# Shaping a nanobody against the ferredoxin-type protein NapF

This site on NapF, a ferredoxin-type protein from Rhodobacterales, is built mostly from loops and mixes acidic side chains with aromatic and other nonpolar ones. Nonpolar surface is favorable to bury, whereas a carboxylate gives up its water reluctantly. A binder has to reconcile the two with a single set of loops.

Target sequence: MTQAPLLSASLGRRGFLSRKRHVQRPPWTTEARVRESCTSCGDCIRACPEAILIPGPAGTPGLDFTRGECTFCADCANACGEDVFFDITEMPWTLTAEIGSACLLTQGVSCRACSDFCETEALRFDLRAGPVGAINVDAAACTGCGACVAACPVGTITVSPEEQPAKEPVA

Starting nanobody: QLQLVESGGGLVQAGGSMRLSCAASGSALFANMGWHRQAPGKQRELVAAIIFGRTDYDDSVKGRFTISRDNTKNTVYLQMNSLKVEDTAVYYCARLHLSHKILLYWGQGTQVTVSS

Backbone model:
Amino acid sequence: MTQAPLLSASLGRRGFLSRKRHVQRPPWTTEARVRESCTSCGDCIRACPEAILIPGPAGTPGLDFTRGECTFCADCANACGEDVFFDITEMPWTLTAEIGSACLLTQGVSCRACSDFCETEALRFDLRAGPVGAINVDAAACTGCGACVAACPVGTITVSPEEQPAKEPVA
Amino acid sequence: QLQLVESGGGLVQAGGSMRLSCAASGSALFANMGWHRQAPGKQRELVAAIIFGRTDYDDSVKGRFTISRDNTKNTVYLQMNSLKVEDTAVYYCARLHLSHKILLYWGQGTQVTVSS
Repeated sequence: MTQAPLLSASLGRRGFLSRKRHVQRPPWTTEARVRESCTSCGDCIRACPEAILIPGPAGTPGLDFTRGECTFCADCANACGEDVFFDITEMPWTLTAEIGSACLLTQGVSCRACSDFCETEALRFDLRAGPVGAINVDAAACTGCGACVAACPVGTITVSPEEQPAKEPVA
Repeated sequence: QLQLVESGGGLVQAGGSMRLSCAASGSALFANMGWHRQAPGKQRELVAAIIFGRTDYDDSVKGRFTISRDNTKNTVYLQMNSLKVEDTAVYYCARLHLSHKILLYWGQGTQVTVSS
């Protein structure tokens, strides 16, 4: 019984067949806080003015950037009566945009859609970076708001936690 | 219903100081808050902001103005020192919408008049 989700492992990439729901959480949350404190009441989902919060596993909140962007208004945090959301004056997450291999620019087709929607200029078009240009991603400028996700005409942009090289903090 | 109410404006001589307050009601914690001003005949401009706990200032006020917040009172402040006649404006407290640079909510504004 422990391997039922992997019985279809011959169907593709193992990451897609893990049965792990990679649900992006709302801003200012951690998996630990959701696990320990969320009552699955749905108040944060109903409070989101951009309607990007969705029910996730066991009714806990998820976020779907294909529905829109996060404006960092904190209405979700303010609606929660539990200890699920941490201090909203802190950085909400480590999410950054990543441009996938289906980008039109890598196929010789002009496109600037994601950079045009990026208010922090974390996504910048560089005419000199390829045959028709390329998009440079400045992770330090990216808020992880997800505006670029829906803007992409081929749907190849993802927003995910910035992964740092494995290294110890220097004292 | 969310409400932002500015107070603390008035008449002050050049070189003087003044503190503006912005009280928020309801479930009024906001990650991103700012002070804007609109001088006669000019467009509204951002003066100071708190964005994810970090402060940012327009160059014309840097070193003279300080934005701060007190989350226990749901209040944002603008301390204005070394006031100049060009600081004369209506000052607005606003909730900032970073992704579209649009203000989600405005207060009614408070007049600051700096006399020479």

Residues are numbered sequentially along each chain, not by an antibody scheme, and CDR1, CDR2 and CDR3 are the nanobody's variable loops. Each variant is made from the best design so far, the incumbent, and compared with it. Every structure and binding effect here is computed, and none is measured.

## A31W

Replacing Ala31 in CDR1 with tryptophan lowers predicted affinity. The substitution trades a methyl group for a bulky indole, but neither the starting design nor the variant can be placed reliably on NapF, so no contact accounts for the loss. Ala31 stays.

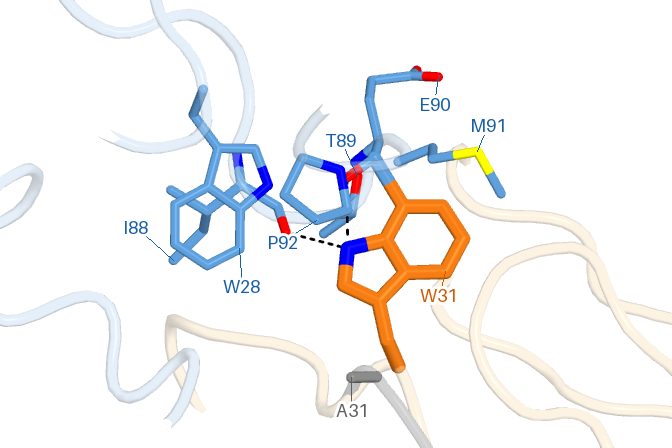
A31W near target Trp28, Ile88 and Met91, with the old binder laid onto the new pose, the old side chain gray, the new one orange and target residues blue. In every panel, a dashed line is a polar contact in that particular model; a bond that most other predictions lack is treated as absent in the text.

## L29S

Serine in place of Leu29, also in CDR1, has a negative predicted effect. A branched hydrocarbon becomes a small polar group. With the binding geometry still uncertain, the cause is unclear, and leucine is retained.

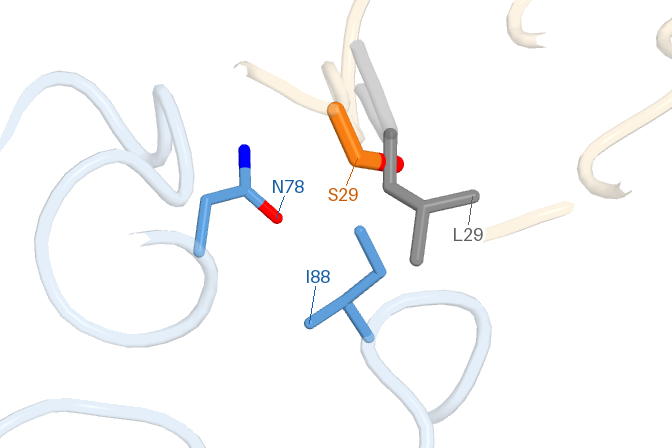
L29S beside target Asn78 and Ile88.

## F52E

Changing Phe52 in CDR2 to glutamate is predicted to diminish binding. An aromatic ring gives way to a negative charge, which might be unwelcome near an acidic surface, though there is no dependable pose to support that idea. The incumbent is unchanged.

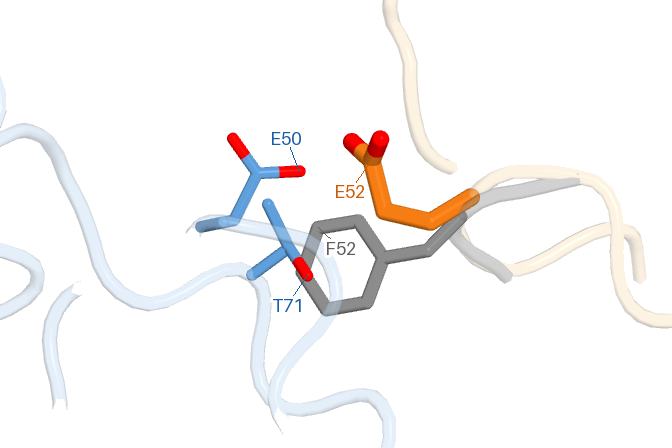
F52E with target Glu50 and Thr71, the old binder overlaid on the new pose.

## A31V

With valine at binder position 31, predicted affinity decreases. Both a modest and a large increase in size have now fared worse than alanine, which is kept. This may reflect a preference for a small residue, but the modelled complex is too uncertain to show why.

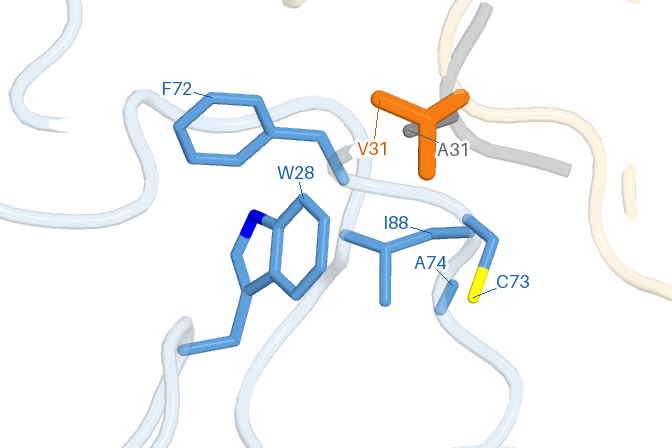
A31V among target Trp28, Phe72, Cys73, Ala74 and Ile88.

## F52R

Arginine in place of the binder's Phe52 is predicted to be damaging. Again, no trustworthy pose emerges. Because both charges do worse here, losing the nonpolar ring is a simpler inference than charge repulsion. The starting design remains the incumbent.

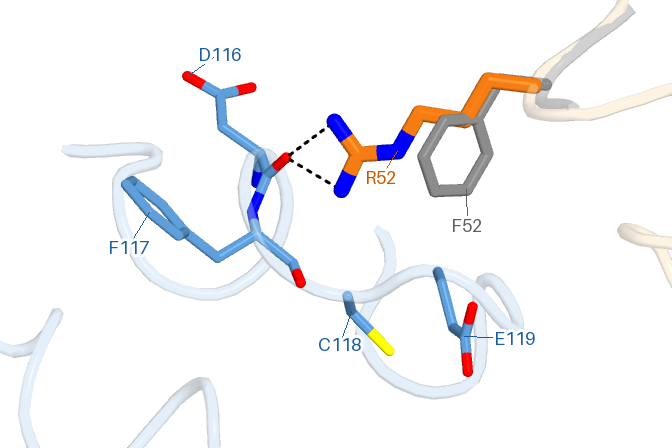
F52R near target Asp116, Phe117 and Glu119, with the old binder superimposed on the new pose.

## S99G

Converting Ser99 in CDR3 to glycine greatly increases predicted affinity. The nanobody, previously without a settled placement, now has a defined one in which Gly99 only grazes target Glu69, Glu119 and Cys145.

Such light contact is unlikely to supply the gain directly. Glycine takes up minimal room and allows backbone angles that other residues disfavor, so it probably lets CDR3 fit against the target and bring neighboring residues into play. This variant becomes the incumbent.

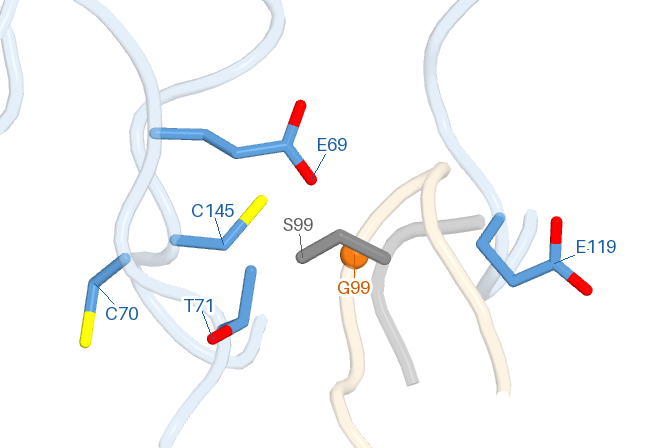
S99G with target Glu69, Thr71, Glu119 and Cys145.

## F52M and R95K

Predicted affinity is far lower when methionine replaces Phe52 and lysine replaces Arg95 in CDR3. The incumbent's Phe52 nestles against a nonpolar target patch of Trp28, Phe72, Met91 and Pro92. Methionine keeps Phe72 and Pro92 and reaches target Thr143, but lets go of Trp28 and Met91.

Lys95 preserves arginine's salt bridge to target Asp75, while a separate bridge, from binder Lys101 to target Glu50, disappears. Poorer coverage of the patch is a plausible cause, but the two substitutions cannot be disentangled. Neither is kept.

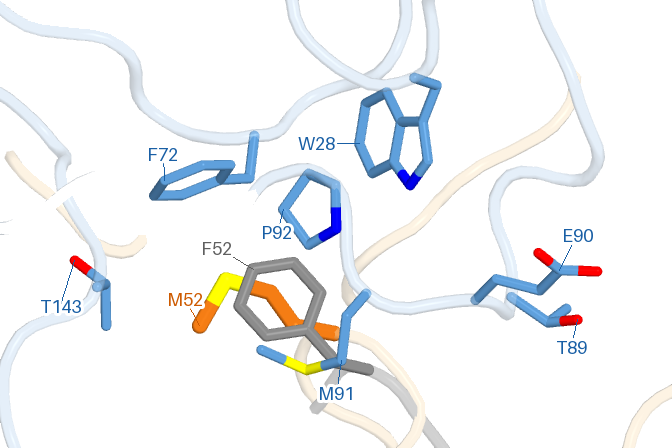
F52M against target Trp28, Phe72, Met91, Pro92 and Thr143.

## H100K

Lysine at CDR3 position 100 is predicted to be tolerated, leaving affinity about the same. His100 hydrogen-bonds to target Glu69 through both backbone and side chain, and rests against Glu69 and Phe117. Lys100 instead forms a salt bridge with target Glu50 and lies along Thr71.

Meanwhile, binder Lys101 loses its own bridge to Glu50. The acid has in effect changed partners, which may be why an attractive new interaction brings no net benefit. The incumbent keeps His100.

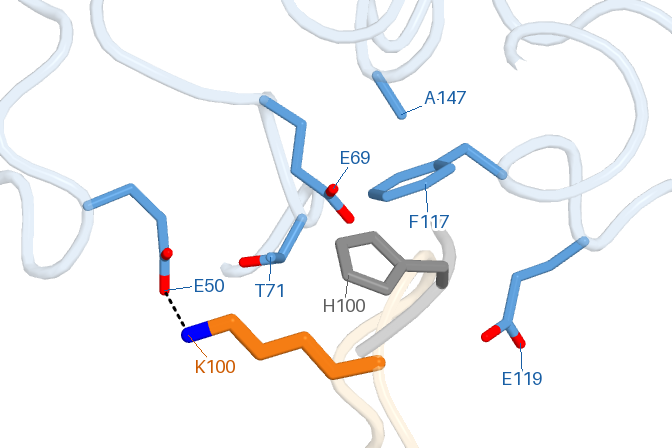
H100K with target Glu50, Glu69, Thr71 and Phe117.

## H100I

Exchanging His100 for isoleucine has a negative predicted effect. Isoleucine retains the backbone hydrogen bond to target Glu69 and the packing against Glu69 and Phe117, but its hydrocarbon side chain cannot reproduce histidine's hydrogen bond.

Elsewhere, the backbone of binder Gly99 gains a hydrogen bond to target Glu119, and binder His97 loses one to target Thr71. Covering a carboxylate while removing one of its polar partners is probably costly. His100 stays.

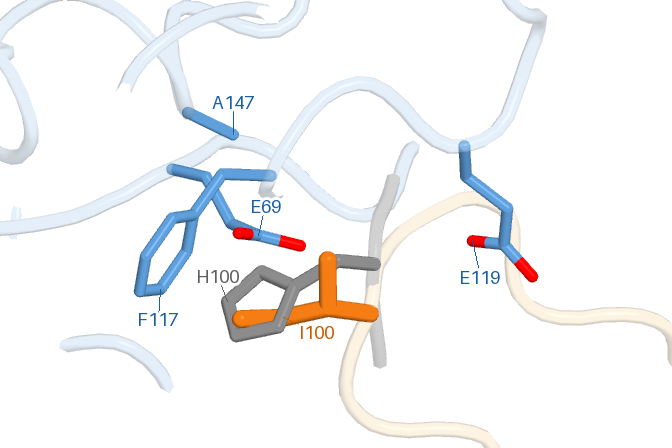
H100I beside target Glu69, Phe117, Glu119 and Ala147.

## L103R

Arginine in place of Leu103 in CDR3 is predicted to boost binding. The leucine makes no lasting contact with NapF, whereas the long, positively charged arginine forms a salt bridge with target Glu50.

Binder Lys101 gives up that acid and settles against target Glu119, and binder His100 adds contact with target Ala147. In exchange, the binder loses the His97 hydrogen bond to target Thr71 and the Leu98 packing against target Phe72. Unlike H100K, this substitution engages Glu50 from a previously idle position and leaves histidine's contacts intact, which may explain the gain. It is carried forward.

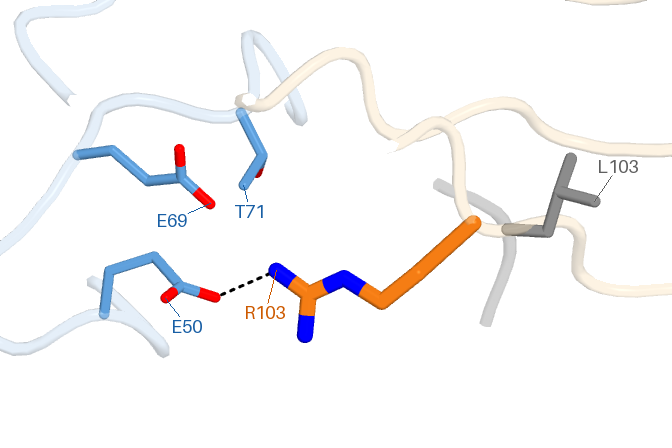
L103R with target Glu50, Glu69 and Thr71.

## L29S and H100S

Serines at binder positions 29 and 100 together decrease predicted affinity. Ser29 keeps leucine's backbone hydrogen bond to target Asn78. Ser100 preserves the hydrogen bonding to target Glu69, but is too small to match histidine's packing against Glu69, Phe117 and Ala147.

Binder Lys101 also leaves target Glu119, which picks up a hydrogen bond from the backbone of binder Ile102. The lost packing suggests that hydrogen bonding alone is insufficient at position 100, although a paired change cannot establish this. The incumbent stands.

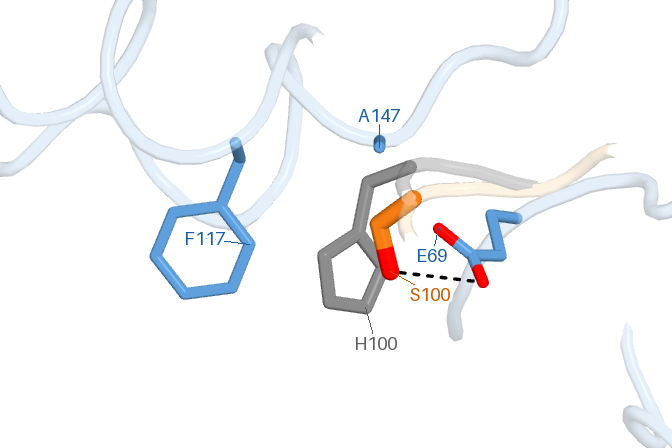
H100S near target Glu69, Phe117 and Ala147.

## H100N and R103S

The predicted effect of asparagine for His100 with serine for Arg103 is strongly negative. Asn100 loses histidine's contacts with target Glu69, Phe117 and Ala147 and merely brushes Glu119. Ser103 has no persistent contact to replace the bridge to target Glu50.

The whole nanobody shifts. Its Leu29 now meets target Ile88, but its framework Arg69 leaves target Thr89, its Arg95 loses a hydrogen bond to the backbone of target Cys73, and its Lys101 parts from target Glu119. Removing both CDR3 anchors appears to disturb the wider interface, with the share of each unknown. Both substitutions are dropped.

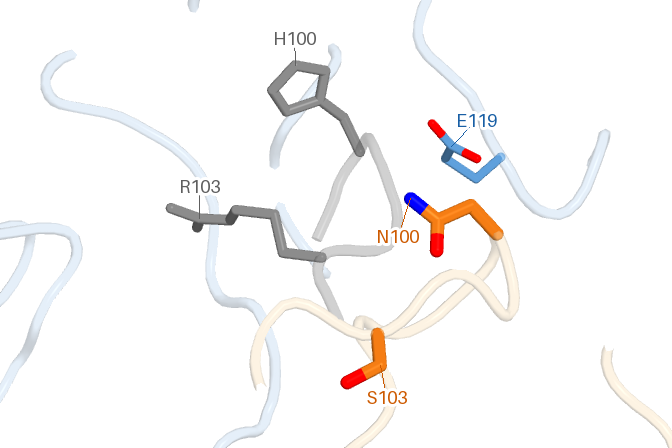
H100N and R103S with target Glu119, the old binder laid onto the new pose.

## F52Y

Predicted affinity is lower with tyrosine at binder position 52. The ring still lies against target Trp28, Phe72 and Pro92, but contact with Met91 is lost. A new hydrogen bond from binder Asn32 to the backbone of target Phe72 evidently does not compensate.

Tyrosine adds only a hydroxyl, so the patch seems sensitive to extra length or polarity even in an aromatic residue. Phe52 is retained.

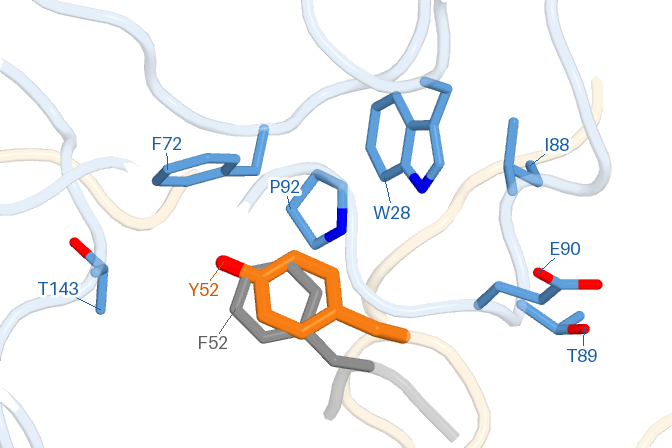
F52Y against target Trp28, Phe72 and Pro92.

## H97L and K101S

Replacing His97 with leucine and Lys101 with serine, both in CDR3, is predicted to be advantageous. His97 touches target Thr71 and Cys73, while Leu97 touches only Cys73. Ser101 sits against target Glu119, as the lysine did.

These contacts do not explain the improvement. Both old side chains had lost their polar bonds to NapF when Arg103 arrived, so their replacements may simply cost less to remove from water. Neither can be credited alone, and both enter the incumbent.

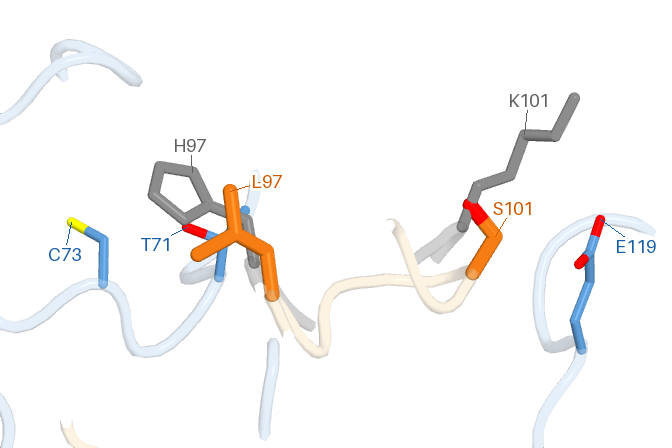
H97L and K101S with target Thr71, Cys73 and Glu119.

## L29S, revisited

On this incumbent, serine for Leu29 leaves predicted affinity essentially unchanged. Either residue hydrogen-bonds to target Asn78 through its backbone, which needs no particular side chain, and binder Ala31 gains contact with target Ile88.

The same substitution was unfavorable in the starting design, so its effect seems to depend on context. Its neutrality here also hints that H100S caused the loss in the earlier serine pair, though the backgrounds differ. Leu29 is kept.

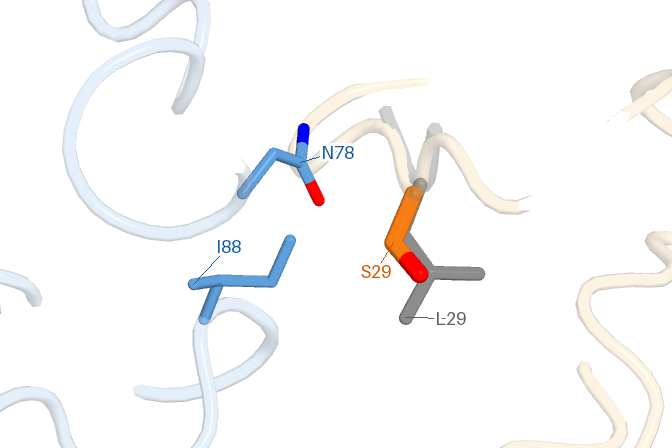
L29S next to target Asn78 and Ile88.

## The resulting design

The best design carries H97L, S99G, K101S and L103R. Its predicted affinity is far higher than that of the starting nanobody, and its interface is modelled with confidence.

Final sequence: QLQLVESGGGLVQAGGSMRLSCAASGSALFANMGWHRQAPGKQRELVAAIIFGRTDYDDSVKGRFTISRDNTKNTVYLQMNSLKVEDTAVYYCARLLLGHSIRLYWGQGTQVTVSS

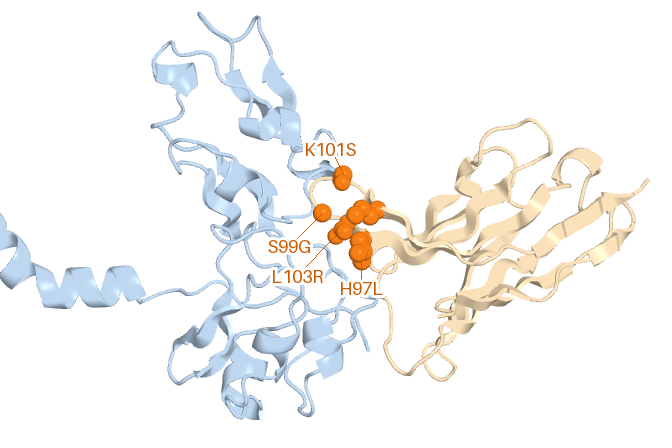
The final complex, with NapF pale blue, the nanobody pale orange and the side chains that differ from the start as orange spheres.

## What this target wants from a binder

The predictions favor phenylalanine at binder position 52, covering target Trp28, Phe72, Met91 and Pro92, with the small Ala31 also against Trp28. They favor positive partners for the target's acids, with Arg95 reaching Asp75 and Arg103 reaching Glu50. At position 100, histidine combines hydrogen bonding to target Glu69 with packing against Phe117 and Ala147. Lysine is tolerated there through different contacts, but was tried only before Arg103 was present.

Backbone fit appears to matter too. Glycine is strongly preferred to serine at position 99, and binder Gly53, Leu98 and His100 form main-chain hydrogen bonds with target Thr89, Thr71 and Glu119, respectively. Leu97 and Ser101 are favored as a pair, suggesting that the placement of positive charge counts for more than its amount.

The predictions argue against charged residues or tyrosine at position 52, larger residues at 31 (tested only in the starting design), a purely nonpolar side chain such as isoleucine at 100, and removing His100 and Arg103 together.